# Side-chain swaps in a nanobody against a streptococcal Knr4/Smi1-like protein

The nanobody covered two helical stretches and an adjoining loop of a Knr4/Smi1-like domain-containing protein from *Streptococcus*, a surface that mixes aliphatic and charged side chains. All structures and outcomes in this ranked series of variants were computed, and none was measured.

Target sequence: MILDILRDNGYKLEEDFSKEVAKAETILGITFAKDYREALAKFGNFEVNNHEFTGVQFENYLNIVVATVDNREYCHEDTTKMYVIEELGVDGIAIWQNSKGEIFQTIPRKEVKPEKIYDTFLEYLENEVLDSK

Starting binder: EVKLVESGGGLVQPGGSLRLSCAASGFTGITLLDGWYRQTPGKQRDLVADITRLGIPDYGDSVKGRFTISRDNTKNTVYLQMNSLKPEDTAVYYCARLVLEPRQLIWYWGQGTQVTVSS

Modelled complex:
Amino acid sequence: MILDILRDNGYKLEEDFSKEVAKAETILGITFAKDYREALAKFGNFEVNNHEFTGVQFENYLNIVVATVDNREYCHEDTTKMYVIEELGVDGIAIWQNSKGEIFQTIPRKEVKPEKIYDTFLEYLENEVLDSK
Amino acid sequence: EVKLVESGGGLVQPGGSLRLSCAASGFTGITLLDGWYRQTPGKQRDLVADITRLGIPDYGDSVKGRFTISRDNTKNTVYLQMNSLKPEDTAVYYCARLVLEPRQLIWYWGQGTQVTVSS
């Protein structure tokens, strides 16, 4: 499903970033949910409908370790069980996923718990990315 | 200003042991990973061992069970205990540190120390 969306957006299923994904998981101390892990393993980094998602190909702000560690510094401790999949670029708002695949939103306030907004990455894509106004 | 300084290399007989040390100084970013890599002429640097800031080690397949990585945070020093050394372990060993700087990952490398395993 997610791989079908990425293929329809011009990504090819011929690369293998599995080692880079495993290293990122080890550095962050967390296992990525299956859907996101598979997308990163195949594509490294990706974007959908002008939304840039974090990954393992680049070593800048789009790197999942960079984004996750940077945002954890300013967010609630619950984010130690989550990784950043997108930074919205507004008021420090970040979108996270946990190992179960659930999607959360944070603001940069340590006392404010992450808010669960979707059960899956596909729901996030369908509601916020592909149907975005 | 940032420095990684290796020590402990040298010549050793097969079956022998060496302990490498890497002293770090001057770092202000967040250290994510400390490690050891090795390189023979004409080849890429290969992972020997690394350890995350959470203390989780990882090893290259050819050194598992023989080498042990450890870190002493009070001395800001990373160690590589190398046991049961083989001629194939002969290489220049580099200390490396992966650091999160503002908005990017940066690798820092030491100058390398030669390990020679020869009878």
């Amino acid at each position: 499903m997610i791989l079908d969306i990425l293929r329809d957006n011009g990504y090819k299923l011929e690369e293998d970033f599995s080692k880079e994904v495993a290293k990122a998981e080890t550095i962050l101390g967390i296992t990525f949910a299956k859907d996101y892990r598979e997308a990163l393993a195949k594509f490294g980094n990706f974007e959908v409908n002008n939304h840039e998602f974090t990954g393992v190909q680049f070593e800048n702000y789009l790197n999942i370790v960079v984004a996750t560690v940077d945002n954890r510094e300013y967010c609630h401790e619950d984010t130690t069980k989550m990784y950043v999949i997108e930074e919205l670029g507004v008021d420090g708002i970040a979108i996270w996923q946990n190992s179960k695949g659930e999607i959360f939103q944070t603001i940069p306030r340590k006392e404010v718990k992450p808010e669960k907004i979707y059960d899956t990455f596909l729901e996030y894509l369908e509601n916020e990315v592909l149907d975005s106004k | 200003e940032v420095k990684l300084v290796e020590s402990g290399g040298g010549l050793v007989q097969p079956g022998g042991s060496l302990r490498l040390s890497c002293a770090a100084s001057g770092f202000t970013g967040i250290t994510l990973l400390d490690g050891w890599y090795r390189q023979t002429p004409g080849k890429q640097r290969d992972l020997v061992a690394d350890i995350t800031r959470l203390g989780i080690p990882d090893y290259g397949d050819s050194v598992k069970g023989r080498f042990t990585i450890s870190r002493d945070n009070t001395k800001n020093t990373v160690y590589l205990q190398m046991n049961s050394l083989k001629p194939e372990d002969t290489a220049v060993y580099y200390c490396a540190r992966l650091v999160l700087e503002p908005r990017q990952l940066i690798w820092y490398w030491g100058q390398g120390t030669q390990v020679t395993v020869s009878s």

Numbering runs sequentially along each chain, without an antibody scheme.

## p.Leu54Val and p.Leu100Val

Together, p.Leu54Val in CDR2 and p.Leu100Val in CDR3 were expected to weaken the complex. Binder position 54 lost its glancing contact with target Ile27, Leu28 and Gly29, while Val100 still met target Val66 and Val69. Among other shifts, binder Arg103 lost its salt bridge to target Asp70. Neither swap could be blamed alone, and neither was kept.

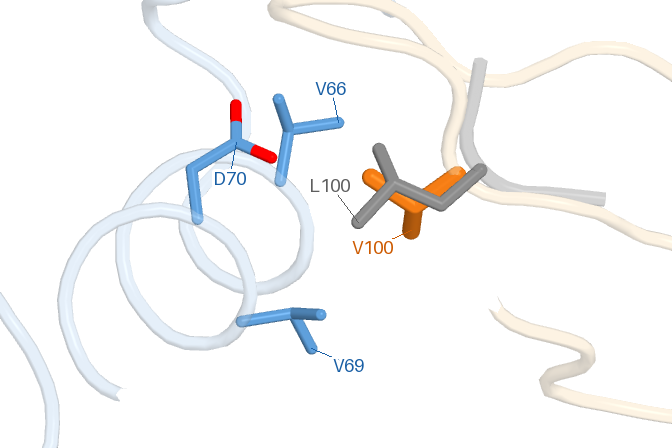
The p.Leu100Val swap beside target Val66, Val69 and Asp70, with the old side chain gray, the new one orange and target residues blue. Dashes in these pictures mark polar contacts in a single prediction; only those that persist from model to model count as bonds in the text.

## p.Leu98Tyr and p.Leu100His

The binder bearing p.Leu98Tyr and p.Leu100His in CDR3 was predicted to engage the target far less tightly than the starting design. Binder Leu98 had grazed target Ile27, and Leu100 had rested on target Val66 and Val69. Polar rings may suit this greasy patch poorly, but the candidate could not be placed reliably and was dropped.

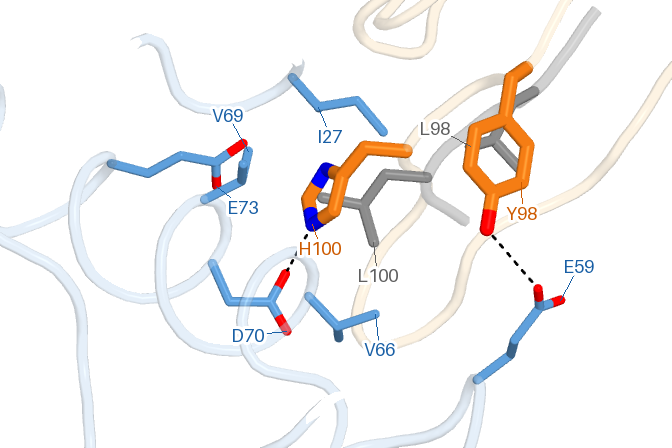
The p.Leu98Tyr and p.Leu100His swaps with target Ile27, Val66 and Val69.

## p.Asp58Glu and p.Pro102Asn

It seemed that p.Asp58Glu in CDR2 and p.Pro102Asn in CDR3 left predicted affinity much higher. Binder position 58 kept its salt bridge to target Lys23, position 102 made no lasting contact before or after, and packing appeared elsewhere on target Glu59, Val65 and Val69. The longer glutamate may reach the lysine more comfortably, although its effect was not isolated. This became the best design so far.

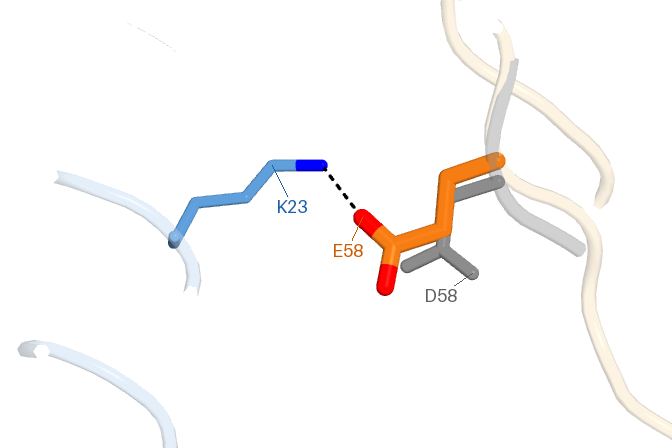
The p.Asp58Glu swap beside target Lys23.

## p.Ile30Arg and p.Asp50Trp

With p.Ile30Arg in CDR1 and p.Asp50Trp in CDR2, binding was expected to be far poorer. Binder Arg30 stayed against target Val69 and turned packing on target Glu73 into a salt bridge. However, Trp50 merely lay against target Lys23 and Thr26, and binder positions 50 and 58 both lost their bridges to that lysine. The losses probably outweighed the gain, and the pair was discarded.

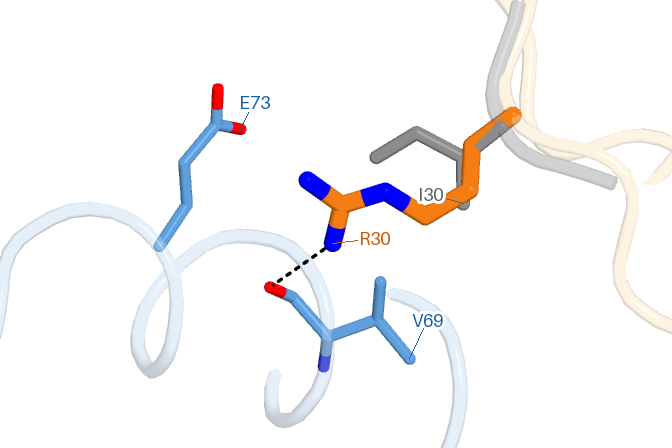
The p.Ile30Arg swap beside target Val69 and Glu73.

## p.Leu33Ser and p.Leu100Thr

The pairing of p.Leu33Ser in CDR1 with p.Leu100Thr was expected to leave the complex about as stable. Binder position 33 let go of target Lys23 and Ile27, while Thr100 traded contact with target Val66 for a hydrogen bond to Asp70. That bond may have offset the lost packing. Neither swap was carried forward.

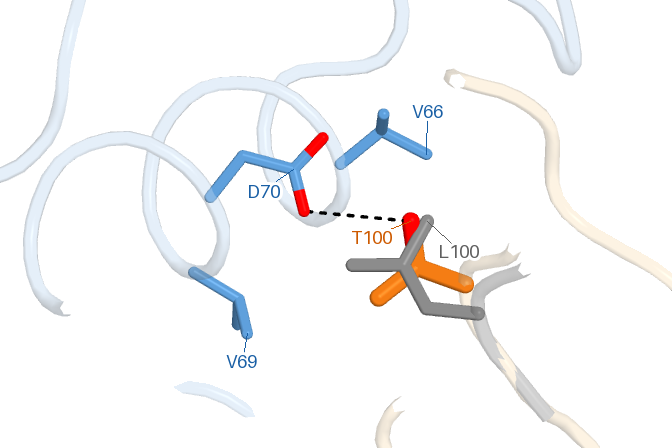
The p.Leu100Thr swap with target Val66, Val69 and Asp70.

## p.Leu33Val and p.Leu100Val

The binder bearing p.Leu33Val and p.Leu100Val was predicted to engage the target more tightly than the best design so far. Binder Val33 left target Lys23 but stayed on Ile27, and Val100 retained both target valines. Compact hydrophobic side chains may fit well here, though no new contact explained the gain. Both swaps were kept.

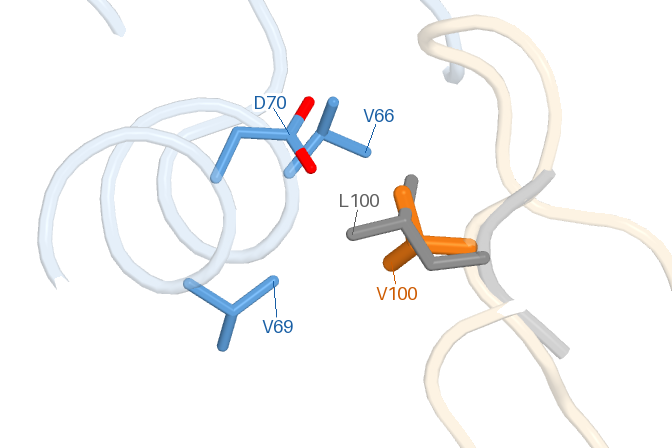
The p.Leu100Val swap with target Val66, Val69 and Asp70.

## p.Val33Glu and p.Val100Thr

It appeared that p.Val33Glu and p.Val100Thr left computed affinity lower. Binder Glu33 exchanged packing on target Ile27 for a salt bridge to Lys23, and Thr100 lost target Val69. The extra charge pair apparently did not repay the lost hydrophobic contacts, so the valines stayed.

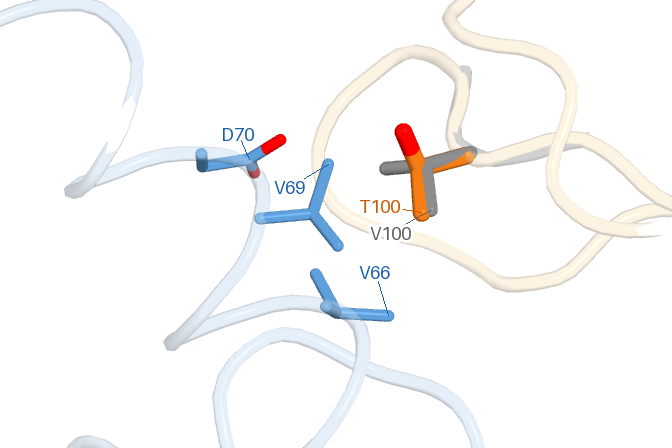
The p.Val100Thr swap with target Val66, Val69 and Asp70.

## p.Arg53Ala

With p.Arg53Ala in CDR2, binding was expected to be better. Binder Arg53 had only brushed target Val69 and Glu73, and alanine made no persistent contact. The contacts did not explain the gain, although a long, flexible, charged side chain can be costly to confine without a firm partner. The swap joined the best design so far.

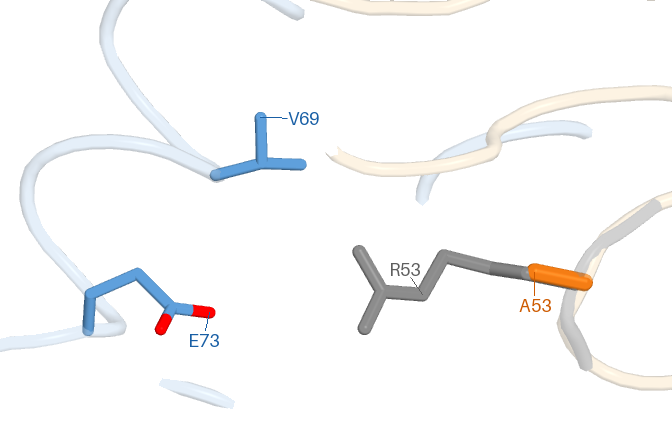
The p.Arg53Ala swap with target Val69 and Glu73.

## p.Asp50Trp

On its own, p.Asp50Trp was expected to weaken the complex. The indole settled on target Thr26 and Ile27, but the salt bridges from binder positions 50 and 58 to target Lys23 vanished again, along with some neighboring CDR2 packing. A bulky neutral ring seemed a poor substitute for an acid beside this lysine, and Asp50 was retained.

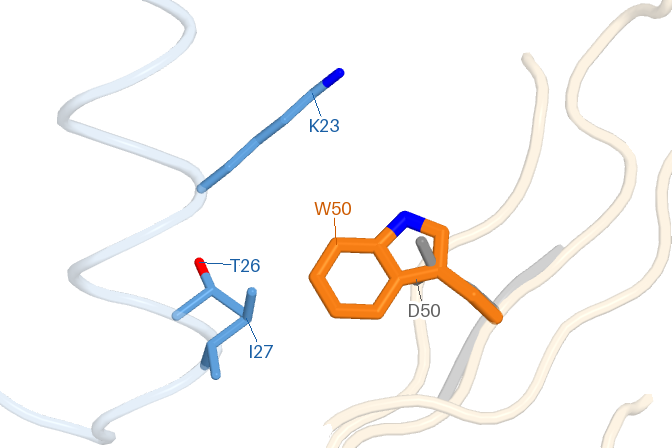
The p.Asp50Trp swap with target Lys23, Thr26 and Ile27.

## p.Leu32Tyr

The binder bearing p.Leu32Tyr in CDR1 was modelled as engaging the target far less tightly than the best design so far. Binder Leu32 had spanned target Ile27, Val65 and Val69, linking both helical stretches. Tyrosine gave up target Val69 for Lys23, and the surrounding contacts rearranged, suggesting that the ring was too large for the site. Leucine stayed.

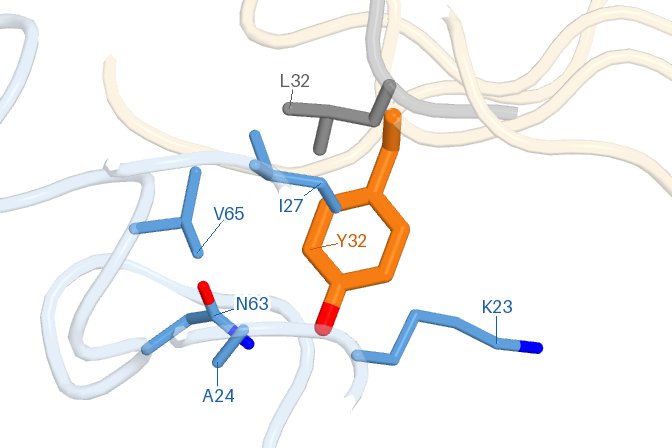
The p.Leu32Tyr swap with target Lys23, Ile27 and Val65, the old binder superimposed on the new pose.

## p.Arg103His and p.Leu105Ile

It seemed that p.Arg103His and p.Leu105Ile in CDR3 left predicted affinity lower. Their backbone hydrogen bonds to target Tyr61 and Glu59 survived. However, the shorter, mostly neutral histidine replaced salt bridges to target Asp70 and Glu87 with a hydrogen bond to Asp70 and no longer leaned on Tyr61. Binder Ile105 also lost target Asn63. Either swap could have contributed, and both were set aside.

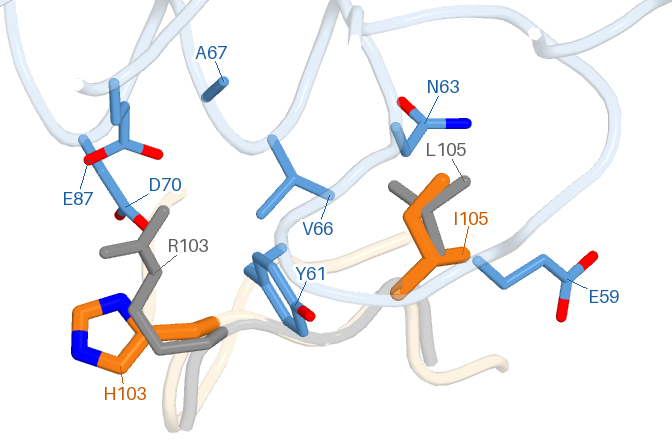
The p.Arg103His and p.Leu105Ile swaps with target Glu59, Tyr61, Asn63, Asp70 and Glu87.

## p.Thr52Asn and p.Glu58Ala

With p.Thr52Asn and p.Glu58Ala in CDR2, binding was predicted to be much poorer. Binder Asn52 hydrogen-bonded to the backbone of target Thr26, where threonine had packed against Thr26 and Ile27. Alanine could not pair with target Lys23, and the bridge from binder Asp50 broke too. Leaving that lysine unpaired probably contributed, and the candidate was dropped.

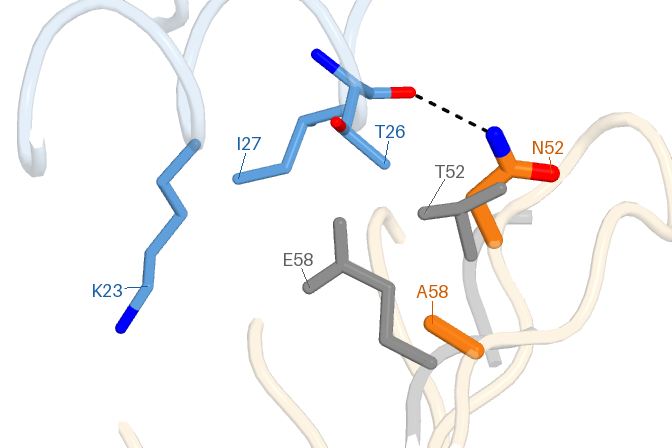
The p.Thr52Asn and p.Glu58Ala swaps with target Lys23, Thr26 and Ile27.

## p.Val100Tyr

The p.Val100Tyr swap was expected to weaken the complex greatly. Tyrosine kept both target valines and added a hydrogen bond to target Asp70. Yet binder Leu32 lost target Val65 and Val69, and binder Arg103 lost its backbone bond to target Tyr61. The ring apparently pushed its neighbors off the surface, so valine remained.

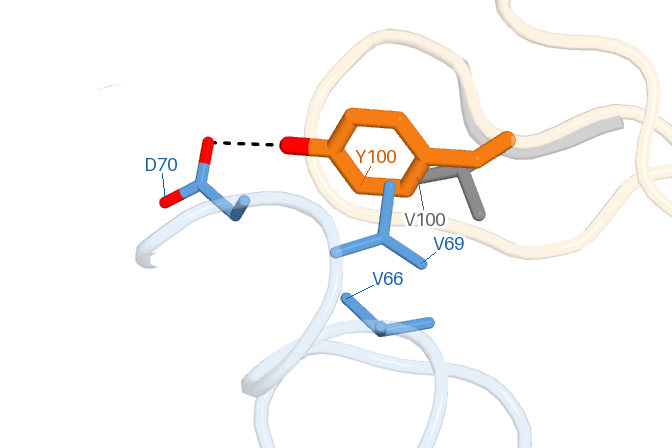
The p.Val100Tyr swap with target Val66, Val69 and Asp70.

## p.Val100Trp and p.Leu105Pro

The binder bearing p.Val100Trp and p.Leu105Pro was predicted to engage the target far less tightly than the best design so far. No trustworthy arrangement emerged to explain this. Tryptophan might crowd target Val66 and Val69, and proline lacks the amide hydrogen that binder Leu105 may have donated to target Glu59. Neither swap was kept.

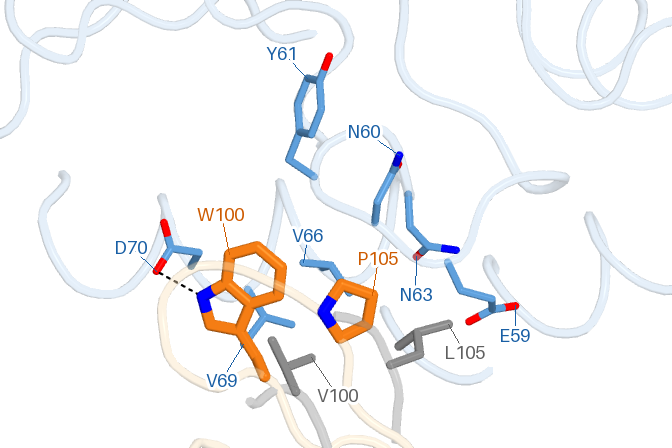
The p.Val100Trp and p.Leu105Pro swaps with target Glu59, Asn63, Val66 and Val69.

## p.Leu32Val and p.Thr52Met

It appeared that p.Leu32Val and p.Thr52Met left computed affinity lower. Binder Val32 no longer reached target Val65. Met52 preserved packing on target Thr26 and Ile27, but binder Ile56 came away from Thr26. Valine may have been too short, or methionine too long, and the pair was not adopted.

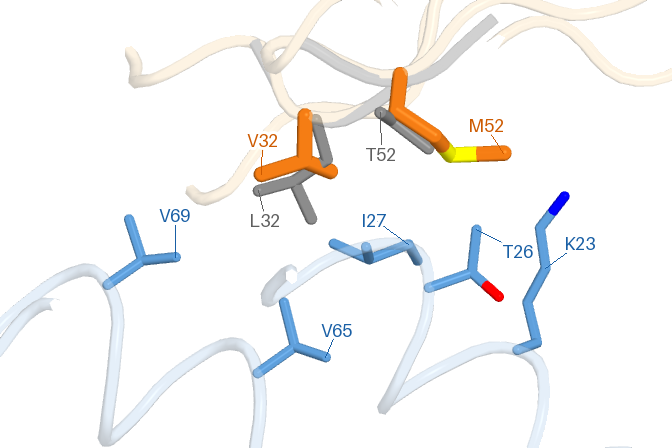
The p.Leu32Val and p.Thr52Met swaps with target Thr26, Ile27, Val65 and Val69.

## The resulting design

The best design overall carried p.Leu33Val, p.Arg53Ala, p.Asp58Glu, p.Leu100Val and p.Pro102Asn. It was predicted to bind far better than the start, and its interface was modelled with confidence.

Final binder: EVKLVESGGGLVQPGGSLRLSCAASGFTGITLVDGWYRQTPGKQRDLVADITALGIPEYGDSVKGRFTISRDNTKNTVYLQMNSLKPEDTAVYYCARLVVENRQLIWYWGQGTQVTVSS

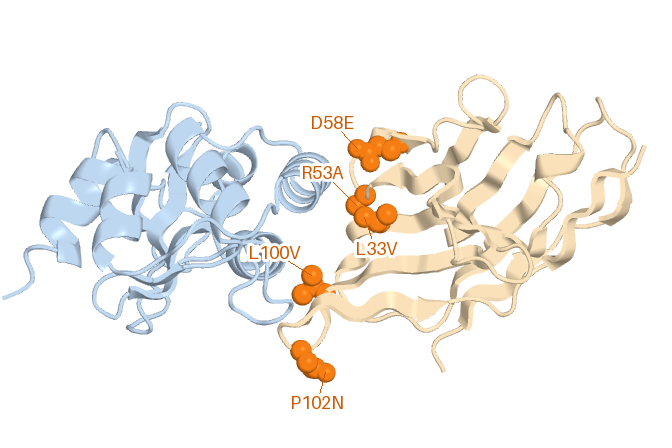
The whole final complex, with the target pale blue, the binder pale orange and side chains that differ from the start as orange spheres.

## What this target wants from a binder

The predictions favored a modestly sized aliphatic center, with binder Ile30, Leu32, Val33 and Val100 covering target Ile27, Val65, Val66 and Val69, and binder Thr52 and Ile56 resting on target Thr26. Complementary charges flanked it: binder Asp50 and Glu58 paired with target Lys23, and binder Arg103 with target Asp70 and Glu87. The backbones of binder Arg103 and Leu105 held the target loop at Tyr61 and Glu59, while alanine was preferred to arginine at peripheral binder position 53.

The clearest thing to avoid was a large aromatic ring at binder position 32, 50 or 100, each of which lowered predicted affinity on its own. Paired swaps that removed the flanking salt bridges also fared poorly. A new contact was generally not favored when it came at the expense of established ones.